Side-chain replacements in a minibinder against a thiazole biosynthesis enzyme

The target is a 4-methyl-5-thiazole monophosphate biosynthesis enzyme from Hexamitinae, or possibly one domain of it.

Target sequence: MANVLMYLYEGCEPVESLGTVDILRRCGATVTMYGHTDIIKMAHGIQVKADTTTLPSDLLDCIVLPGGMGWKNLQQDPQAKQLTKQYIDAGKIVAAICAAPSVALGYWGYLDGIKATCYPGAETIGLQKATFVEDRVVVDGQFVTSRGPGTALEFGLEIARQLKLDAESVMKATLIK

Its site combines helical residues, including W71, K72 and V103, with loops carrying H44, G45, M69, Y119 through I125, and Q128. The binder has 77 residues and meets this surface with two helices.

Starting binder: SEEDEGLTLEEKIEKIVKKYIKAMLSFLIALAVEYRYYENEGKSEEEALKIVGGMFKEMGELYLEALKEELEEARAQ

In silico complex, binder last:
């Protein structure tokens, strides 16, 4: 059974976060939406109720870091940094999209020598020591990275593939190319 | 890299600066979309510019720090 932590924060991107949750749940993953508060005020006036305000006691199979104009709330969150390191050290899947691969993972020093992508232009901030590529979704070892809201559904499908779930029937059913 | 072969230090510095200018221009385009969102939501021009300007300042600081580090590395080669 695949268990995923979606790490929500104030100002995170709603398509990147909720689109990924929706795709992963359709694929058969159990996705826990974590937030520091019960109601997460996302970008563009969208609010969602977190599934929990308490982190799971055990590491799950995957952590997902969405991007968004509120990226600073992720970058400067010591809990997010420390938790992500725990997922890395335990060999879990670590996924990030949009600015987050650069302003979070790369900025924290977690992508040195790793092939990754991010939102166009963000690579100069935190992917200088990574191998930056412009593919829509990139897998390198335990890391899955993607570019923005327009790649969020593909990103979700690739995370499902890395979790050994049947992404192909969901891709067909949801009309994702 | 092979692209840097034969470049003077001055040419390497210019290439780095142009890369960061291009990156910051990409961010400004994203901010123009955010400005329109806030204006459409009913913010005054002053309020929308204040919000978007804050976003520009915060990300701009990261761009400048990264640029400084890369220039220092190029000079230290």
């Amino acid at each position: 059974m695949a268990n995923v932590l979606m790490y929500l924060y104030e100002g995170c991107e709603p398509v990147e976060s909720l689109g990924t949750v929706d795709i992963l749940r359709r694929c058969g993953a159990t996705v826990t939406m974590y937030g520091h508060t019960d109601i997460i005020k996302m970008a563009h006036g969208i609010q969602v109720k977190a599934d929990t305000t308490t982190l799971p006691s055990d590491l799950l199979d995957c952590i997902v870091l969405p991007g968004g104009m509120g990226w600073k709330n992720l970058q400067q969150d010591p809990q997010a940094k420390q938790l992500t390191k725990q997922y890395i050290d335990a060999g879990k899947i670590v996924a990030a999209i949009c600015a987050a691969p650069s302003v979070a993972l790369g900025y924290w020093g977690y992508l040195d020598g790793i092939k990754a992508t991010c939102y166009p232009g963000a690579e100069t901030i935190g992917l200088q020591k990574a191998t930056f590529v412009e593919d829509r979704v990139v897998v390198d070892g335990q890391f899955v990275t993607s570019r923005g809201p327009g790649t969020a559904l593909e990103f979700g499908l690739e995370i499902a593939r890395q979790l050994k779930l049947d992404a192909e029937s969901v891709m067909k059913a949801t009309l994702i190319k | 890299s092979e692209e840097d072969e034969g470049l003077t230090l001055e040419e390497k510095i210019e290439k780095i600066v142009k890369k960061y200018i291009k990156a910051m221009l990409s961010f400004l385009i994203a901010l123009a979309v955010e400005y329109r969102y806030y204006e459409n939501e009913g913010k005054s021009e002053e309020e929308a510019l204040k919000i978007v300007g804050g976003m520009f300042k915060e990300m701009g600081e990261l761009y400048l720090e990264a640029l400084k580090e890369e220039l220092e590395e190029a000079r230290a080669q």

All complexes described here are computed models, so every binding outcome is a prediction and none is a measurement.

The first step makes the replacements A23T and F27W in the binder's first helix, and the design is predicted to bind better. A23 touched only target G121; threonine keeps that contact and adds a hydrogen bond to target T124. The larger ring at 27 leaves target M69 for Y119 and A122. Elsewhere, binder S26 bonds to the backbone of target P120, and binder A66 takes over from M59 against target I125. A closer fit to this loop may explain the gain, and both replacements enter the running best.

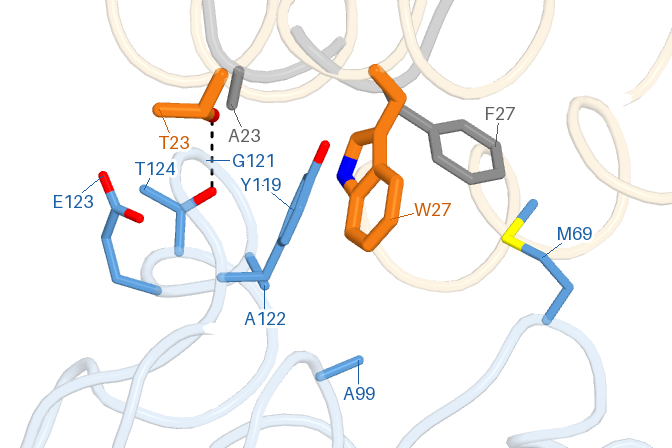
A23T and F27W near target M69, Y119, G121, A122 and T124, with old side chains gray, new ones orange and target residues blue. Each close-up shows one of several predicted models, with close polar atoms joined by dashes; the description keeps to bonds found in a majority of the models.

E58D and E70Q follow in the second helix, and predicted binding improves again. The shorter aspartate preserves the salt bridge to target K72 and also rests against W71. Glutamine at 70 meets target Q128, where glutamate made no lasting contact. Either could be responsible, and both are carried forward.

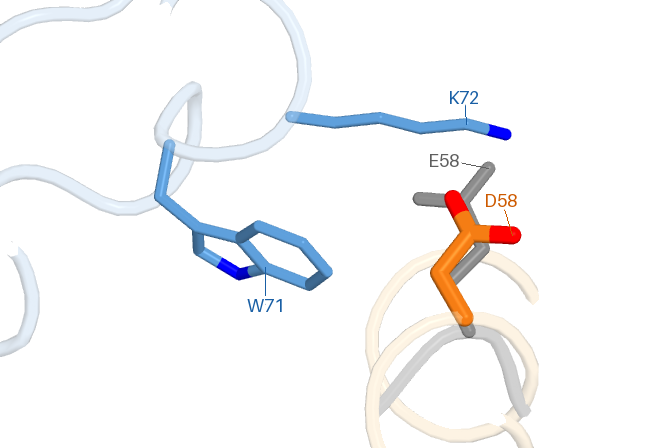
E58D beside target W71 and K72.

With D58G and L62F, the binder is predicted to bind far worse than the running best. Glycine gives up target W71 and the K72 salt bridge, and it generally weakens helices. L62 lay among target W71, Q75, Y107 and I125, whereas phenylalanine reaches only I125. The binder settles differently, and its K19 and Y20 leave target T124.

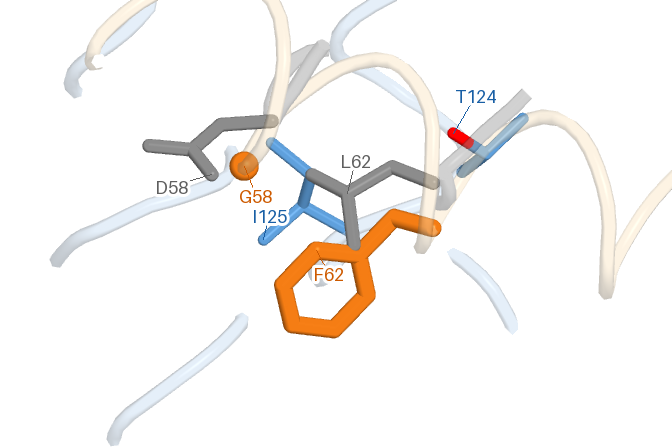
L62F and D58G near target T124 and I125, with the old binder laid onto the new pose.

The next step, A30S with Y37K, also yields a design predicted to bind far worse. A30 had only grazed target Y119, while Y37 lay against target H44 and hydrogen-bonded to the G45 backbone. A flexible lysine may be a poor substitute for that ring, but the variant cannot be placed reliably, so its contacts are unknown.

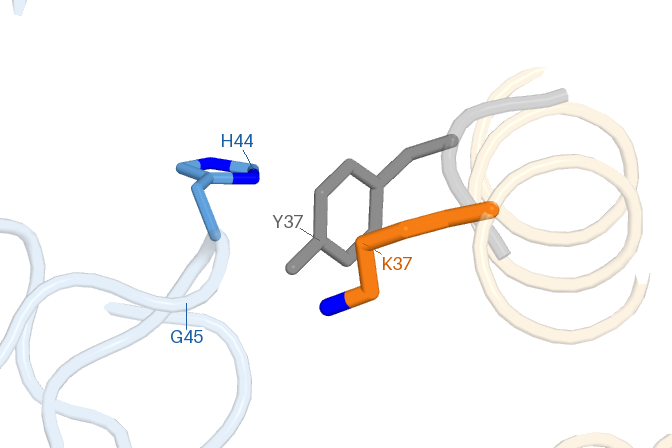
Y37K beside target H44 and G45.

Replacing D58 with tyrosine and L62 with histidine makes predicted binding much worse. Y58 touches target W71 and I125 but cannot form the K72 salt bridge. H62 sits against target T124 and I125, abandoning W71, Q75 and Y107. The binder again moves, pulling its Y20 off target T124. As with D58G and L62F, the acid and the leucine disappear together, so their roles remain entangled.

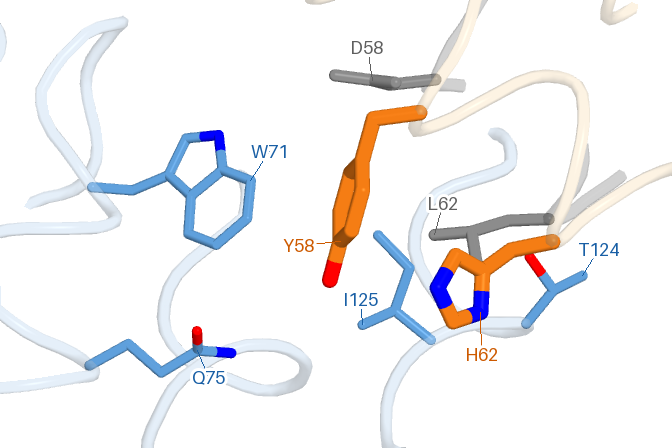
L62H and D58Y near target W71, Q75, T124 and I125, with the old binder laid onto the new pose.

Y20F together with E34D is predicted to bind worse. Without the hydroxyl, position 20 loses its hydrogen bonds to target Q128 and the T124 backbone and makes no persistent contact. D34 still bonds to target H44 but no longer nestles against H44 and M69, presumably for lack of reach. Binder T23 and K19 also release target T124, and a new salt bridge from K19 to target E123 does not compensate.

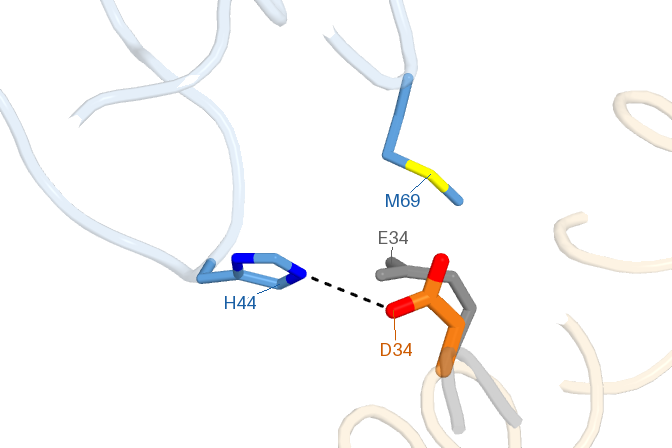
E34D beside target H44 and M69.

S26R and W27F leave predicted binding about the same. Serine only brushed target P120 and G121; arginine lies along both and forms a salt bridge with target E134. F27 retains the tryptophan's contacts with target Y119 and A122 and adds A99, G121 and I125. The extra contacts bring no evident benefit, and the running best keeps S26 and W27.

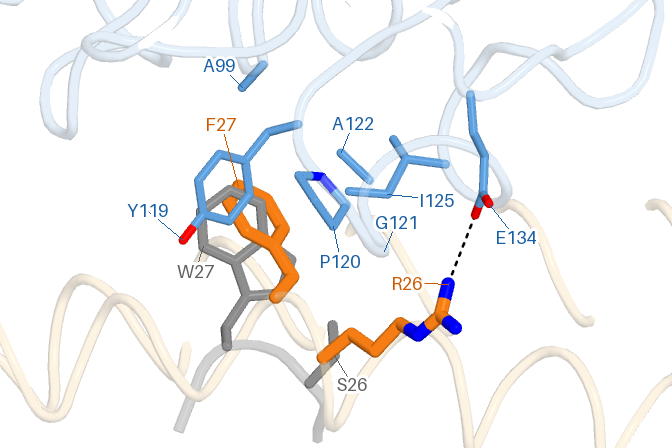
W27F and S26R among target A99, Y119, P120, G121, A122, I125 and E134.

For Y37F with Q70L, the prediction is far worse binding, with no dependable placement on the target. Phenylalanine keeps the ring that met target H44 but lacks a hydroxyl to offer the G45 backbone. Leucine puts a nonpolar group where glutamine met target Q128. Either loss of polarity could matter.

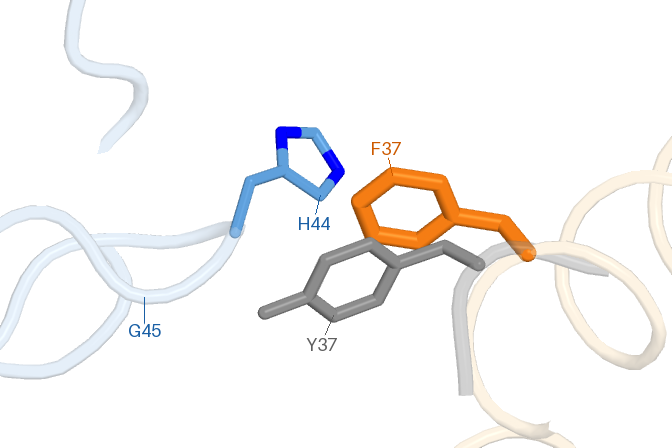
Y37F near target H44 and G45, with the variant laid onto the earlier design's pose.

The step combining E34K and Y63H is predicted to bind far worse too. The former reverses the charge of a side chain that bonded to target H44 and touched M69. The latter shortens one that bonded to the backbone of target G121 and lay against I125. Both plausibly disrupt polar pairings, although the model is too uncertain to show this.

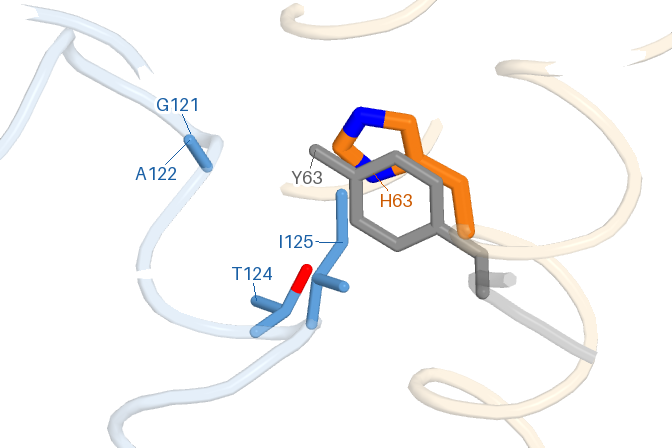
Y63H beside target G121, A122, T124 and I125.

When L62F is paired with Q70I, predicted binding is much worse and no credible arrangement emerges. Binder D58 is retained this time, which suggests that a rigid ring fits poorly in the leucine's place among target W71, Q75, Y107 and I125. However, isoleucine also removes the amide that faced target Q128, so the phenylalanine is not tested alone.

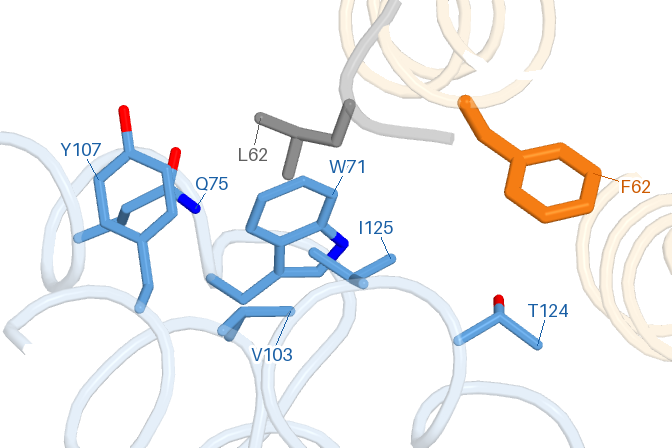
L62F among target W71, Q75, V103, Y107, T124 and I125.

S26I and I29K give a design predicted to bind better. Isoleucine turns the serine's glancing touch into firm contact with target P120 and G121, a surface well suited to a nonpolar side chain. Position 29 has no sustained target contact before or after. Binder W27 now also reaches target W71, A99 and V103, so the gain may come from better seating of this whole stretch. Both replacements join the running best.

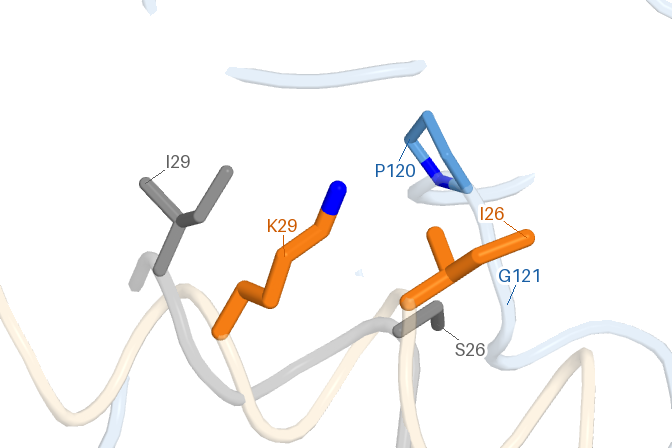
S26I and I29K, with target P120 and G121.

Against this new running best, Y20H with V33T is predicted to bind worse. Histidine still touches target T124 but loses the tyrosine's hydrogen bonds to that residue's backbone and to Q128. Binder Q70 gains a bond to target Q128, evidently without making up the difference. Neither valine nor threonine at 33 engages the target.

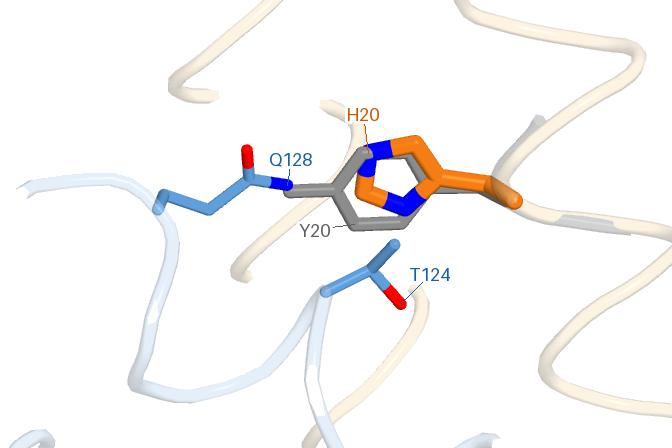
Y20H beside target T124 and Q128.

Pairing Y20H with A30T likewise worsens predicted binding. Here histidine keeps the bond to target Q128, yet still misses the T124 backbone. T30 hydrogen-bonds to target Y119, where alanine simply rested against it, while binder W27 and L31 lose target G121 and M69, respectively.

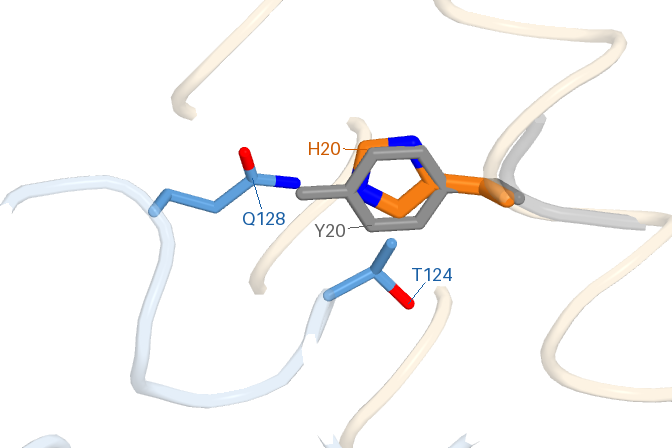
Y20H, from the variant carrying A30T, beside target T124 and Q128.

Y20H with K68E is also predicted to bind worse. Position 68 stays clear of the target with either charge. H20 touches target T124 without hydrogen bonding, and binder L31 leaves target M69. Every variant at position 20 lacks the bond to the T124 backbone, which suggests that tyrosine's length and hydroxyl are both useful.

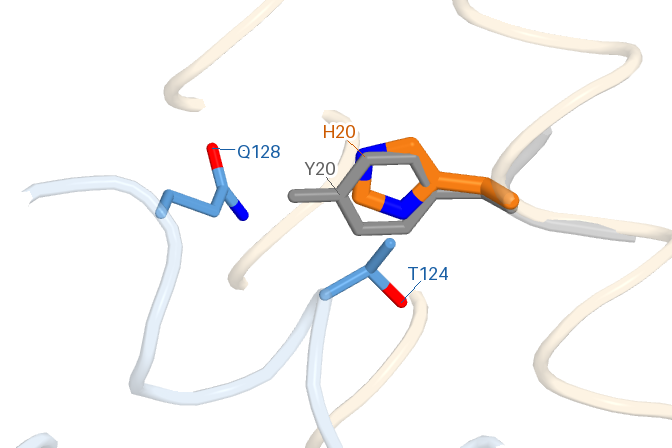
Y20H, from the variant carrying K68E, beside target T124 and Q128.

The replacements T23E and Y37D are predicted to make binding far worse, and the model finds no trustworthy position for the binder. T23 fitted against target G121 and bonded to T124, where a longer, charged glutamate may be hard to accommodate. Aspartate removes the ring that lay on target H44 and bonded to the H44 and G45 backbone, and is probably too short to take over.

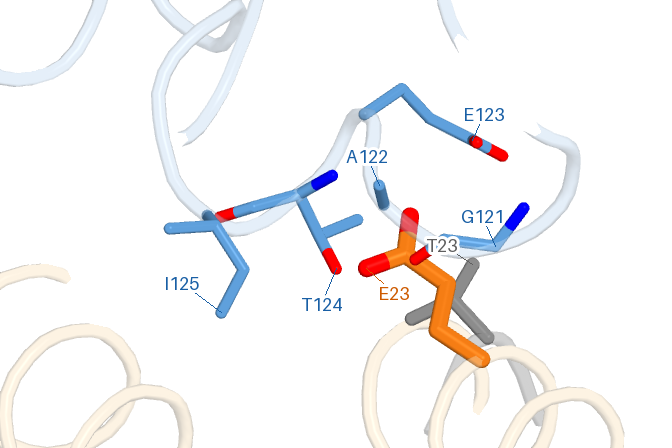
T23E near target G121 through I125, with the variant laid onto the earlier design's pose.

The best design overall carries A23T, S26I, F27W, I29K, E58D and E70Q. It is predicted to bind far better than the starting binder, and its interface is modeled with confidence.

Final binder: SEEDEGLTLEEKIEKIVKKYIKTMLIWLKALAVEYRYYENEGKSEEEALKIVGGMFKDMGELYLEALKEQLEEARAQ

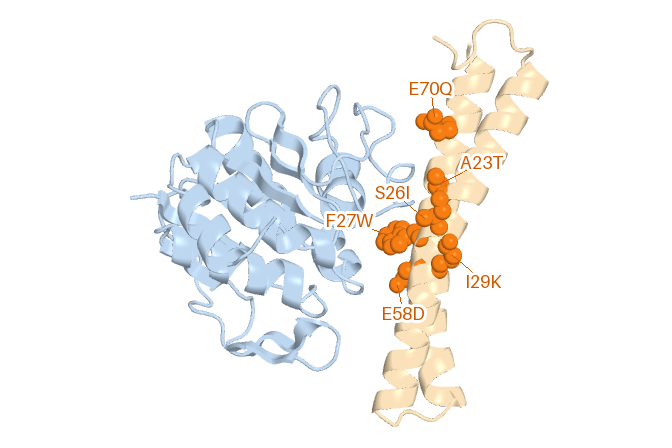
The final complex, with the target pale blue, the binder pale orange and side chains that differ from the start as orange spheres.

Because replacements came in pairs, the preferences of individual positions are inferences. Along the target loop from Y119 to I125, the predictions favor tyrosines at binder positions 20 and 63 that bond to the backbone, a small hydroxyl-bearing threonine at 23, and isoleucine at 26. Position 27 suits an aromatic ring: tryptophan spans this loop and target W71, A99 and V103, although phenylalanine held level alongside R26. At the target's H44 and G45, they favor binder E34 and Y37. The second helix fares best with aspartate at 58 facing target K72, leucine at 62 among target W71, V103, Y107 and I125, and glutamine at 70 beside target Q128.

The predictions argue against replacing any of the three interface tyrosines, shortening or reversing the acid at 34, or losing the acid at 58. They also disfavor designs with a ring at 62, glutamate at 23, a polar side chain at 30 or a nonpolar one at 70.